# Designing a nanobody against a pyridoxal phosphate homeostasis protein

The nanobody covers a largely helical surface of pyridoxal phosphate homeostasis protein from Planctomycetota, where charged side chains lie among hydrophobic ones. All structures and binding outcomes here are computed, not measured.

Target sequence: MEAAERVAANVAGVRERIATAAKRAGRDPREITLVAITKSQGRAIFPLLAAAGVQDVGENRALEAIEKSAGAPPGLRWHLAGHLQTNKVRKALGLFRIIHSVDSLRLARAINAEAPRGLPVGRPRDGMIDAFVEINSGEQQKSGLASIQLPAFLEEARTLACIRWIGLMTMAPYSDDPESARPHFRRLRELRDASVMRGFKTLKGLSMGMTGDFEVAVEEGATHVRIGRALFEGLR

Starting nanobody: QVQLVESGGGLVQAGGSLRLSCAASGFSFRYYIMYWYRQAPGKEREWVAAIDTFDGATEYADSVKGRFTISRDNAKNTVYLQMNSLKPEDTAVYYCYVFARGAYWGQGTQVTVSA

This is the structural model for those sequences.
């Protein structure tokens, strides 16, 4: 009751901020998917999110997420936003339909090899796994594909029949100033546009923007924003 | 309109050095990957080096590693190719290239390395 009302209010507030940023940029707010990052919450959160109209949930740790998903409402779309080790791919694909963190051909091949097996209910048509390529922000980041490698990556990755490459993902460096993220988001959009123009026409998504900078990300073209803390304010 | 203008080519003896420049305009330079390619007579155009203008990350073809250095100056919208320890097999027309809403090539600059 109190928690459900709090979650609903927080979701509504975040959606209102997304819509305002989209309108400033001349965009339709329906183009932007809110991915609720639930890593700080237990399994009780999933019914509350579903009741608030959130269908897309994201987790950073695959095996922990699988345990938490027990009893979750049907119809949720599960996003893996964190690093995925190749030896955990089979288990991860038992839950996750969308992977935001693919940053190597080795991982992409592991996903492709496991995708035909035992896919969960509600998977995309034809057994495909949807994936973003993660691009590092170019600083001290330890994850993400180097941007210079993206053309060669995509040429090889397009041969992987069980993966639909739906976009690019990045995480901007942390800053107290959301505007500091804008160059990083613009860079990702330009890389996406170049890839589409080179013939990778499905690569239209931009997964970028988190609690501290999602309005800027929306202004720069984000299609998926990954929001955690702002959705759960006031919960204990 | 995207424009790429190369300069700095010329005749040089083996072991010498040249610095090529590529002045770019018509796009938001700092957000793209810029490339050098080269084409020797009778051969196909081949990749030489690349730089991400945003963060300065670079890559090189194996044939030029340790001898060539790509760099950029975002204030001047310019990419450079410093070519050291030049060999006769480096003789080619050198092209600047970007993919920005389409493929764009410069007109090229001739580099000739004599024995």
């Amino acid at each position: 009751m109190e928690a459900a009302e709090r979650v609903a209010a927080n979701v509504a507030g975040v959606r209102e901020r997304i819509a305002t940023a989209a309108k400033r940029a001349g965009r339709d707010p329906r183009e932007i998917t809110l991915v609720a990052i639930t890593k700080s919450q237990g399994r009780a959160i999933f019914p509350l999110l579903a009741a608030a109209g959130v269908q897309d949930v994201g987790e950073n740790r695959a095996l922990e997420a699988i345990e938490k998903s027990a009893g979750a409402p049907p119809g949720l779309r599960w996003h893996l936003a964190g690093h995925l080790q190749t030896n955990k791919v089979r288990k991860a694909l038992g839950l996750f339909r969308i992977i935001h963190s693919v940053d190597s051909l080795r991982l992409a091949r592991a996903i492709n090899a496991e995708a035909p097996r035992g896919l969960p209910v509600g998977r995309p048509r034809d057994g495909m796994i949807d994936a973003f390529v993660e691009i590092n922000s170019g600083e001290q980041q330890k994850s993400g594909l180097a941007s210079i490698q993206l053309p060669a990556f995509l040429e090889e990755a397009r041969t992987l029949a069980c993966i639909r490459w739906i976009g690019l993902m990045t995480m901007a460096p942390y800053s107290d100033d959301p505007e500091s993220a804008r160059p990083h988001f613009r860079r990702l959009r330009e890389l996406r546009d170049a890839s589409v123009m080179r013939g990778f026409k499905t690569l239209k998504g931009l997964s970028m923007g988190m609690t501290g900078d999602f309005e800027v990300a929306v202004e720069e073209g984000a299609t998926h924003v990954r929001i955690g803390r702002a959705l759960f304010e006031g919960l204990r | 309109q995207v424009q790429l203008v190369e300069s700095g080519g010329g005749l040089v003896q083996a072991g010498g050095s040249l610095r090529l420049s590529c002045a770019a305009s018509g796009f938001s330079f700092r957000y793209y990957i810029m490339y050098w390619y080269r084409q020797a007579p009778g051969k196909e155009r081949e990749w030489v080096a690349a730089i991400d203008t945003f963060d300065g990350a670079t890559e090189y073809a194996d044939s030029v590693k340790g001898r060539f250095t790509i760099s950029r100056d975002n204030a001047k919208n310019t990419v450079y190719l410093q070519m050291n320890s030049l060999k006769p097999e480096d003789t080619a027309v050198y092209y600047c290239y970007v993919f920005a809403r389409g493929a764009y090539w410069g007109q090229g600059t001739q580099v000739t390395v004599s024995a």

Numbering runs sequentially along each chain, without an antibody scheme, so every residue numbered above 115 is the target's. Initially, the binder's CDR1 and CDR2 loops meet the target around Pro183 to Glu190, and also at Ser147 to Gln149. CDR3 lies against Ala194, Met197 and Arg198. Each round mutates the best design so far, called the reference.

## Round 1: Asp55 to Asn

What happens when this CDR2 residue loses its charge?

Result: Predicted binding is improved. Asp55 forms a salt bridge with the target's Arg187, whereas Asn55 only grazes Arg187 and Gly138, and the binder's Ile33 gains contact with Ser147. Since Asp52 also pairs with Arg187, a second acid may be unnecessary. This design becomes the reference.

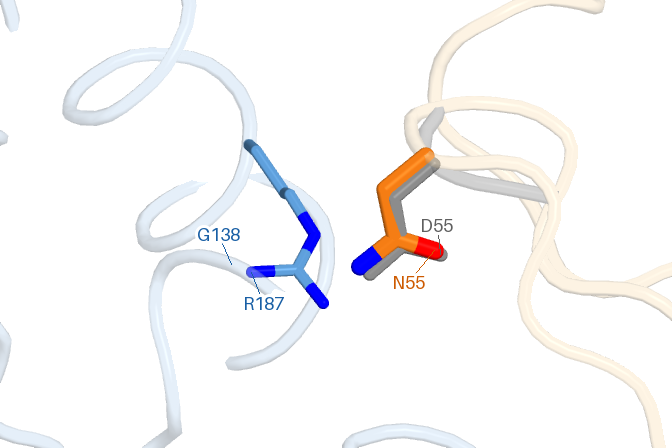
Asp55 to Asn near Gly138 and Arg187, with the old side chain gray, the new one orange and target residues blue. Dashes in these pictures mark polar contacts in a single prediction; the text counts only contacts that most of the models share.

## Round 2: Phe99 to Pro

How does proline fare in CDR3?

Result: The modelled interaction gets much weaker. Phe99 rests against the target's Ala194, Met197 and Arg198, but the variant has no reliable pose. Proline offers less surface and restricts the backbone, and either could matter. Phe99 stays.

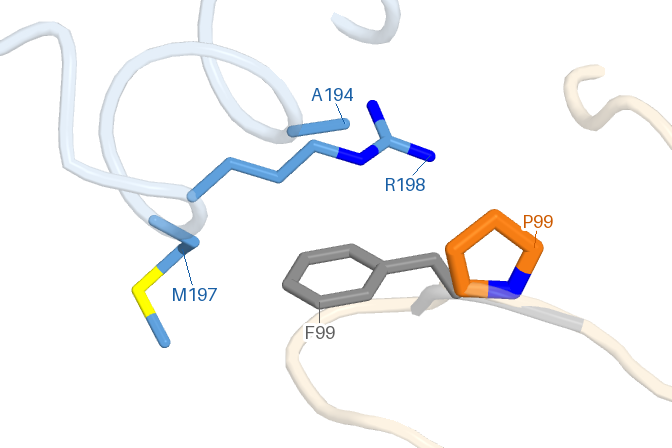
Phe99 to Pro, overlaid on the reference pose, near Ala194, Met197 and Arg198.

## Round 3: Phe54 to Ile

What does a branched side chain do at this CDR2 position?

Result: Computed binding drops sharply. Phe54 lies against the target's Pro183, His184 and Arg187, and with isoleucine the binder's placement is uncertain. A flat ring probably fits these residues in a way hydrophobicity alone cannot. The reference stands.

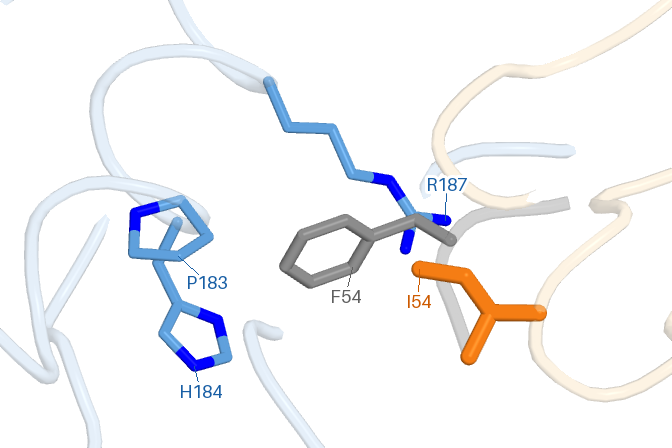
Phe54 to Ile beside Pro183, His184 and Arg187.

## Round 4: Tyr31 to Arg

How does a positive charge fare in CDR1?

Result: The variant comes out far behind in the prediction. Tyr31 contacts the target's Arg186, Arg187 and Glu190, while Arg31 yields no dependable pose. It could pair with the glutamate, but losing the ring and approaching two arginines may cost more. Tyr31 is kept.

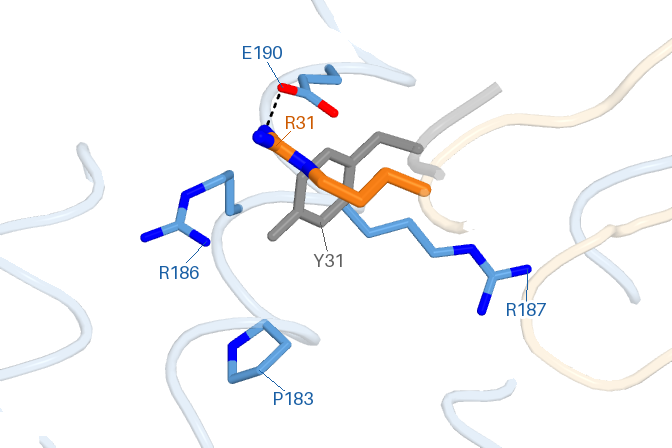
Tyr31 to Arg near Pro183, Arg186, Arg187 and Glu190.

## Round 5: Tyr31 to Phe and Arg101 to Asn

What follows from removing a CDR1 hydroxyl and a CDR3 charge together?

Result: Predicted binding is reduced. In the reference, Tyr31 meets the target's Arg186, Arg187 and Glu190, and Arg101 brushes Met197. The variant cannot be placed with confidence. The hydroxyl may suit its charged surroundings, but the two effects cannot be separated, and neither mutation is kept.

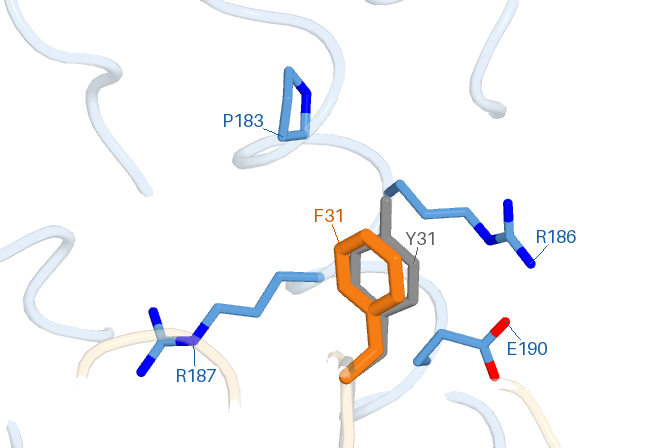
Tyr31 to Phe, overlaid on the reference pose, near Pro183, Arg186, Arg187 and Glu190.

## Round 6: Asp52 to Trp

What if this CDR2 acid becomes a large aromatic residue?

Result: The mutation is expected to reduce affinity greatly. Asp52 hydrogen-bonds to the target's Ser147, contacts Ile148 and forms a salt bridge with Arg187. Tryptophan, which gives no trustworthy pose, cannot supply that charge and may crowd the site. Asp52 stays.

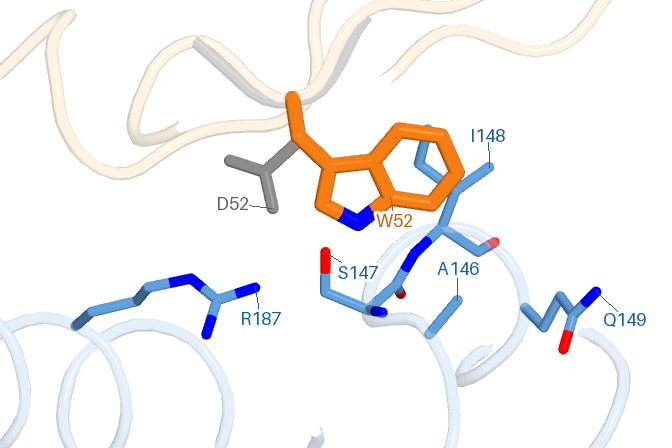
Asp52 to Trp, overlaid on the reference pose, near Ser147, Ile148 and Arg187.

## Round 7: Glu59 to His

How does histidine compare with glutamate in CDR2?

Result: Computed binding goes down steeply. Glu59 lies along the target's Ile148 and hydrogen-bonds to Gln149, but the variant's pose is unresolved. Histidine's stiffer ring may be unable to do both jobs. The mutation is dropped.

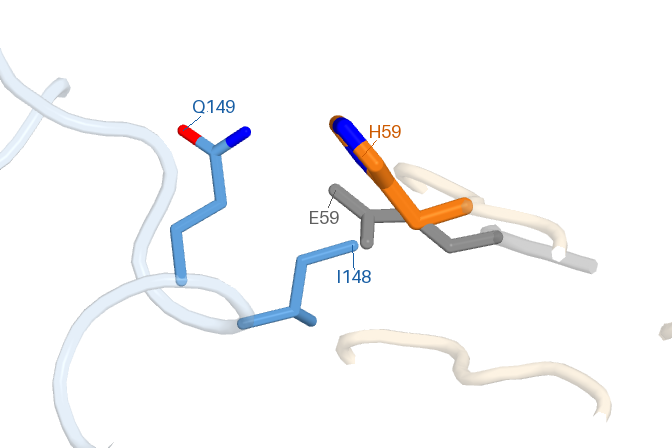
Glu59 to His beside Ile148 and Gln149.

## Round 8: Tyr35 to Gln

What does swapping this CDR1 ring for an amide do?

Result: The modelled interaction gets weaker, with no reliable pose. Tyr35 makes only slight contact with the target's Pro151, which does little to explain the loss. It remains in the reference.

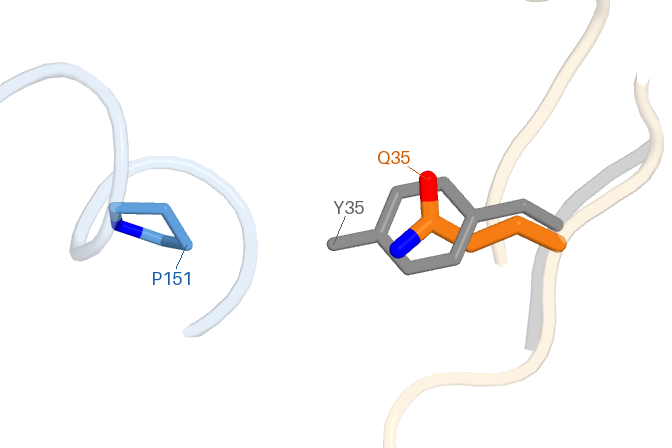
Tyr35 to Gln near Pro151.

## Round 9: Phe99 to Met and Gly102 to Phe

What happens when CDR3 loses one ring and gains another?

Result: Predicted binding is greatly reduced, and the pose becomes uncertain. In the reference, Phe99 covers the target's Ala194, Met197 and Arg198, while Gly102 has no consistent contact. Losing the ring or the glycine's flexibility could be responsible. Both mutations are discarded.

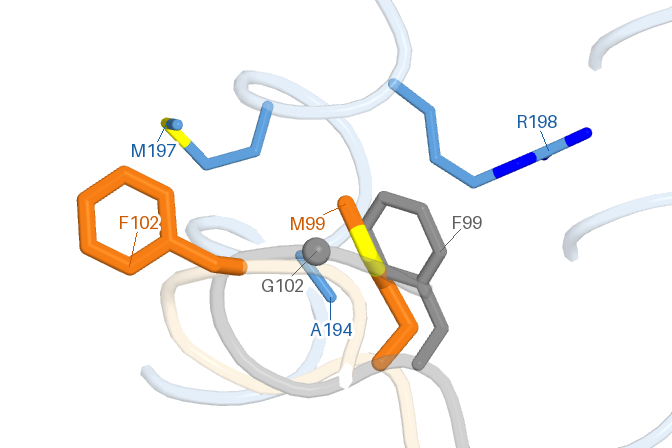
Phe99 to Met and Gly102 to Phe near Ala194, Met197 and Arg198.

## Round 10: Tyr31 to Trp

How does a larger ring system fare in CDR1?

Result: This design comes out far ahead in the prediction. Tyr31 contacts the target's Arg186, Arg187 and Glu190; Trp31 instead rests on Pro183 and His184 and makes a backbone hydrogen bond with Arg187.

Elsewhere, the binder's Tyr35 gains a hydrogen bond to Arg198, Phe99 reaches Asp193, and Arg101 gains a backbone hydrogen bond with Glu190. The hydrogen bonds from Ser28 to Arg186 and Asp52 to Ser147 disappear, as does Phe54's contact with Pro183. The broad indole seems to suit the proline and histidine rings and to reseat the binder. This becomes the reference.

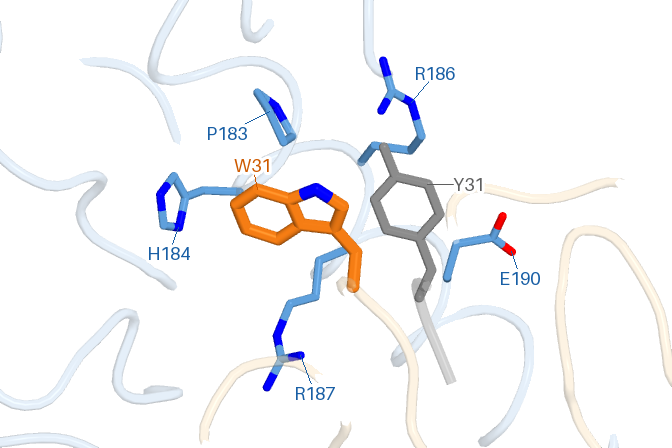
Tyr31 to Trp among Pro183, His184, Arg186, Arg187 and Glu190.

## Round 11: Arg101 to Ser and Ala103 to Glu

What comes of making CDR3 more negative with these two mutations?

Result: Computed binding goes up. Ser101 keeps Arg101's backbone hydrogen bond with the target's Glu190 and adds another hydrogen bond to it. Glu103 lies against Met197, as Ala103 does. Serine's short hydroxyl plausibly suits the carboxylate, though neither mutation is tested alone. Both enter the reference.

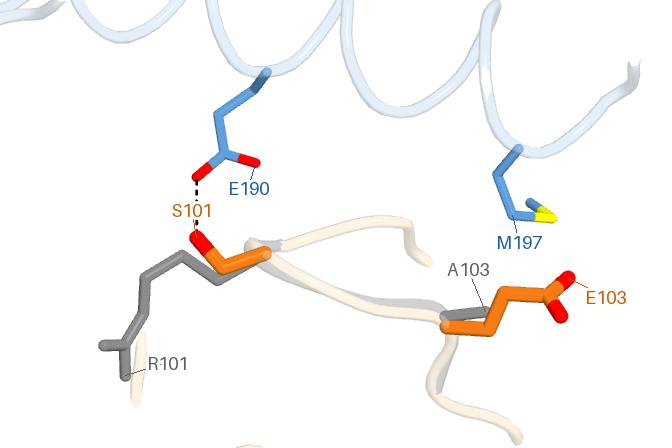
Arg101 to Ser and Ala103 to Glu beside Glu190 and Met197.

## Round 12: Phe54 to Gly and Tyr97 to Phe

What is the effect of removing a CDR2 side chain and a CDR3 hydroxyl?

Result: The modelled interaction becomes far weaker, leaving no dependable pose. In the reference, Phe54 contacts the target's His184 and Arg187, while Tyr97 only skims Met197 and Arg198. Given round 3, the missing ring is the likelier cause, although it is not isolated here. Neither mutation is kept.

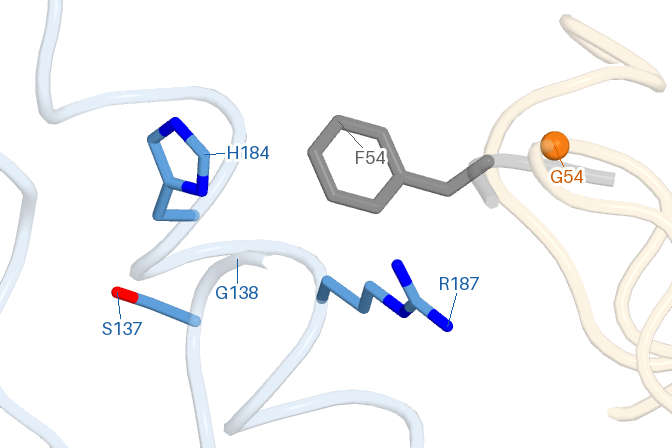
Phe54 to Gly near Ser137, Gly138, His184 and Arg187.

## Round 13: Phe99 to Tyr

What does adding a hydroxyl to this CDR3 ring do?

Result: Predicted binding is essentially unchanged. Both rings lie against the target's Asp193, Ala194 and Met197, suggesting that the ring does the work and the hydroxyl is merely tolerated. The reference keeps Phe99.

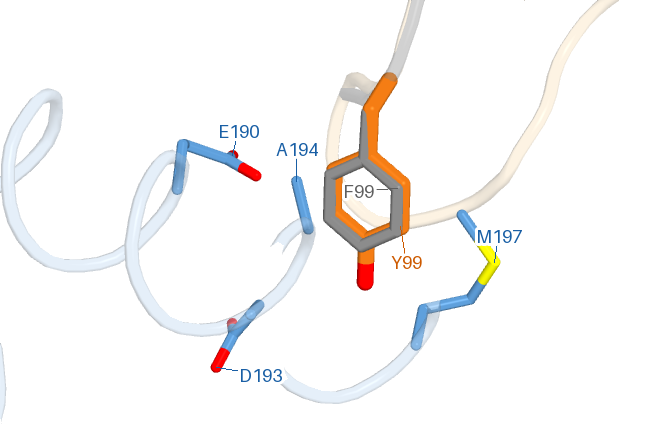
Phe99 to Tyr beside Glu190, Asp193, Ala194 and Met197.

## Round 14: Ile51 to Leu and Phe99 to Ile

How do aliphatic replacements in CDR2 and CDR3 fare together?

Result: The pair is expected to reduce affinity sharply, and the binder's position is uncertain. Ile51 scarcely reaches the target's Ile148, whereas Phe99 covers Asp193, Ala194 and Met197. Ring loss is again a plausible cause, but Leu51 may contribute. The reference stands.

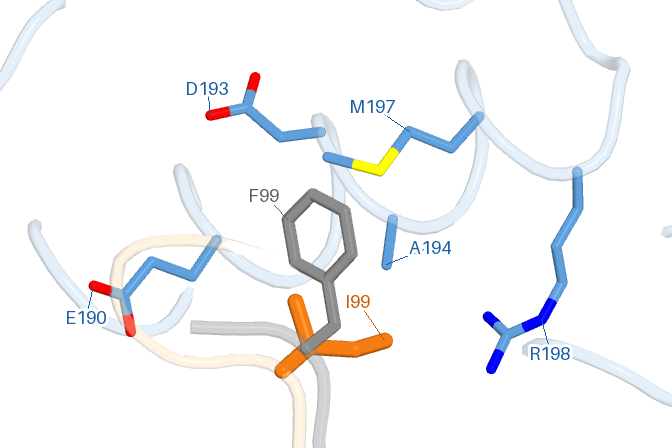
Phe99 to Ile near Asp193, Ala194 and Met197.

## Round 15: Phe99 to Ala and Ser101 to Asp

What happens with a smaller side chain and an added acid in CDR3?

Result: The variant falls far behind in the prediction, without a reliable pose. Alanine is probably too small to replace Phe99 against the target's Asp193, Ala194 and Met197. Aspartate may also repel Glu190, to which Ser101 hydrogen-bonds. Either could explain the loss, and both are dropped.

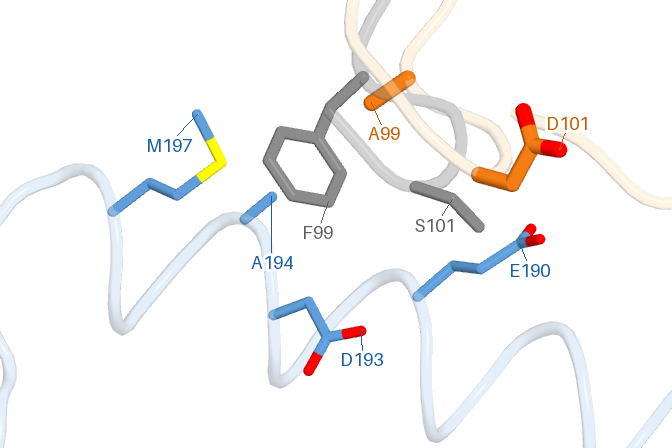
Phe99 to Ala and Ser101 to Asp near Glu190, Asp193, Ala194 and Met197.

## Round 16: Ala57 to Leu

What does extra bulk do at this CDR2 position?

Result: Computed binding stays about level. Ala57 grazes the target's Ile148, and Leu57 touches Ile148 and Ala146 only lightly, apparently adding little useful packing. Ala57 stays.

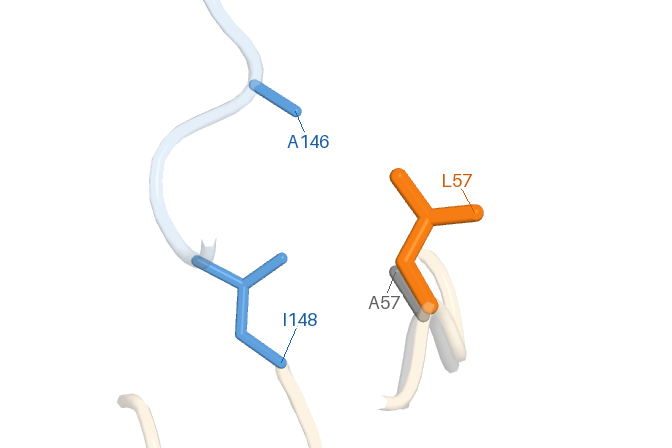
Ala57 to Leu near Ala146 and Ile148.

## The final design

The best design comes from round 11 and carries Tyr31 to Trp, Asp55 to Asn, Arg101 to Ser and Ala103 to Glu. Its interface is confidently modelled, and its predicted binding is greatly improved over the start.

Final nanobody: QVQLVESGGGLVQAGGSLRLSCAASGFSFRWYIMYWYRQAPGKEREWVAAIDTFNGATEYADSVKGRFTISRDNAKNTVYLQMNSLKPEDTAVYYCYVFASGEYWGQGTQVTVSA

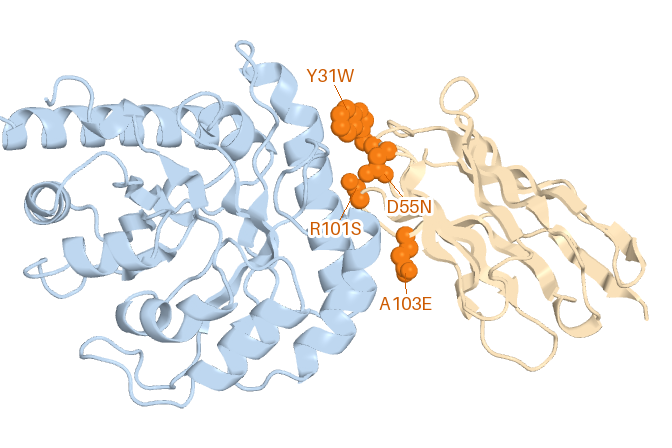
The final complex, with the target pale blue, the binder pale orange and side chains that differ from the start as orange spheres.

## What this target wants from a binder

The predictions favor aromatic rings at three binder positions: tryptophan at 31 against the target's Pro183 and His184, phenylalanine at 54 against His184 and Arg187, and phenylalanine or tyrosine at 99 against Asp193, Ala194 and Met197.

Around these, they favor specific polar partners: Asp52 for the target's Arg187, Glu59 for Gln149 and Tyr35 for Arg198, with neutral asparagine at 55. Ser101, bonded to Glu190, and Glu103, against Met197, are supported as a pair. Tyr32 also bonds to Glu190, and Ile33 and Ala50 cover Ile148, though these three are untested.

The models argue against arginine at 31, tryptophan at 52, glutamine at 35 and histidine at 59. Above all, they discourage giving up the rings at 54 and 99: every variant lacking either has much weaker predicted binding, although several carry a second mutation.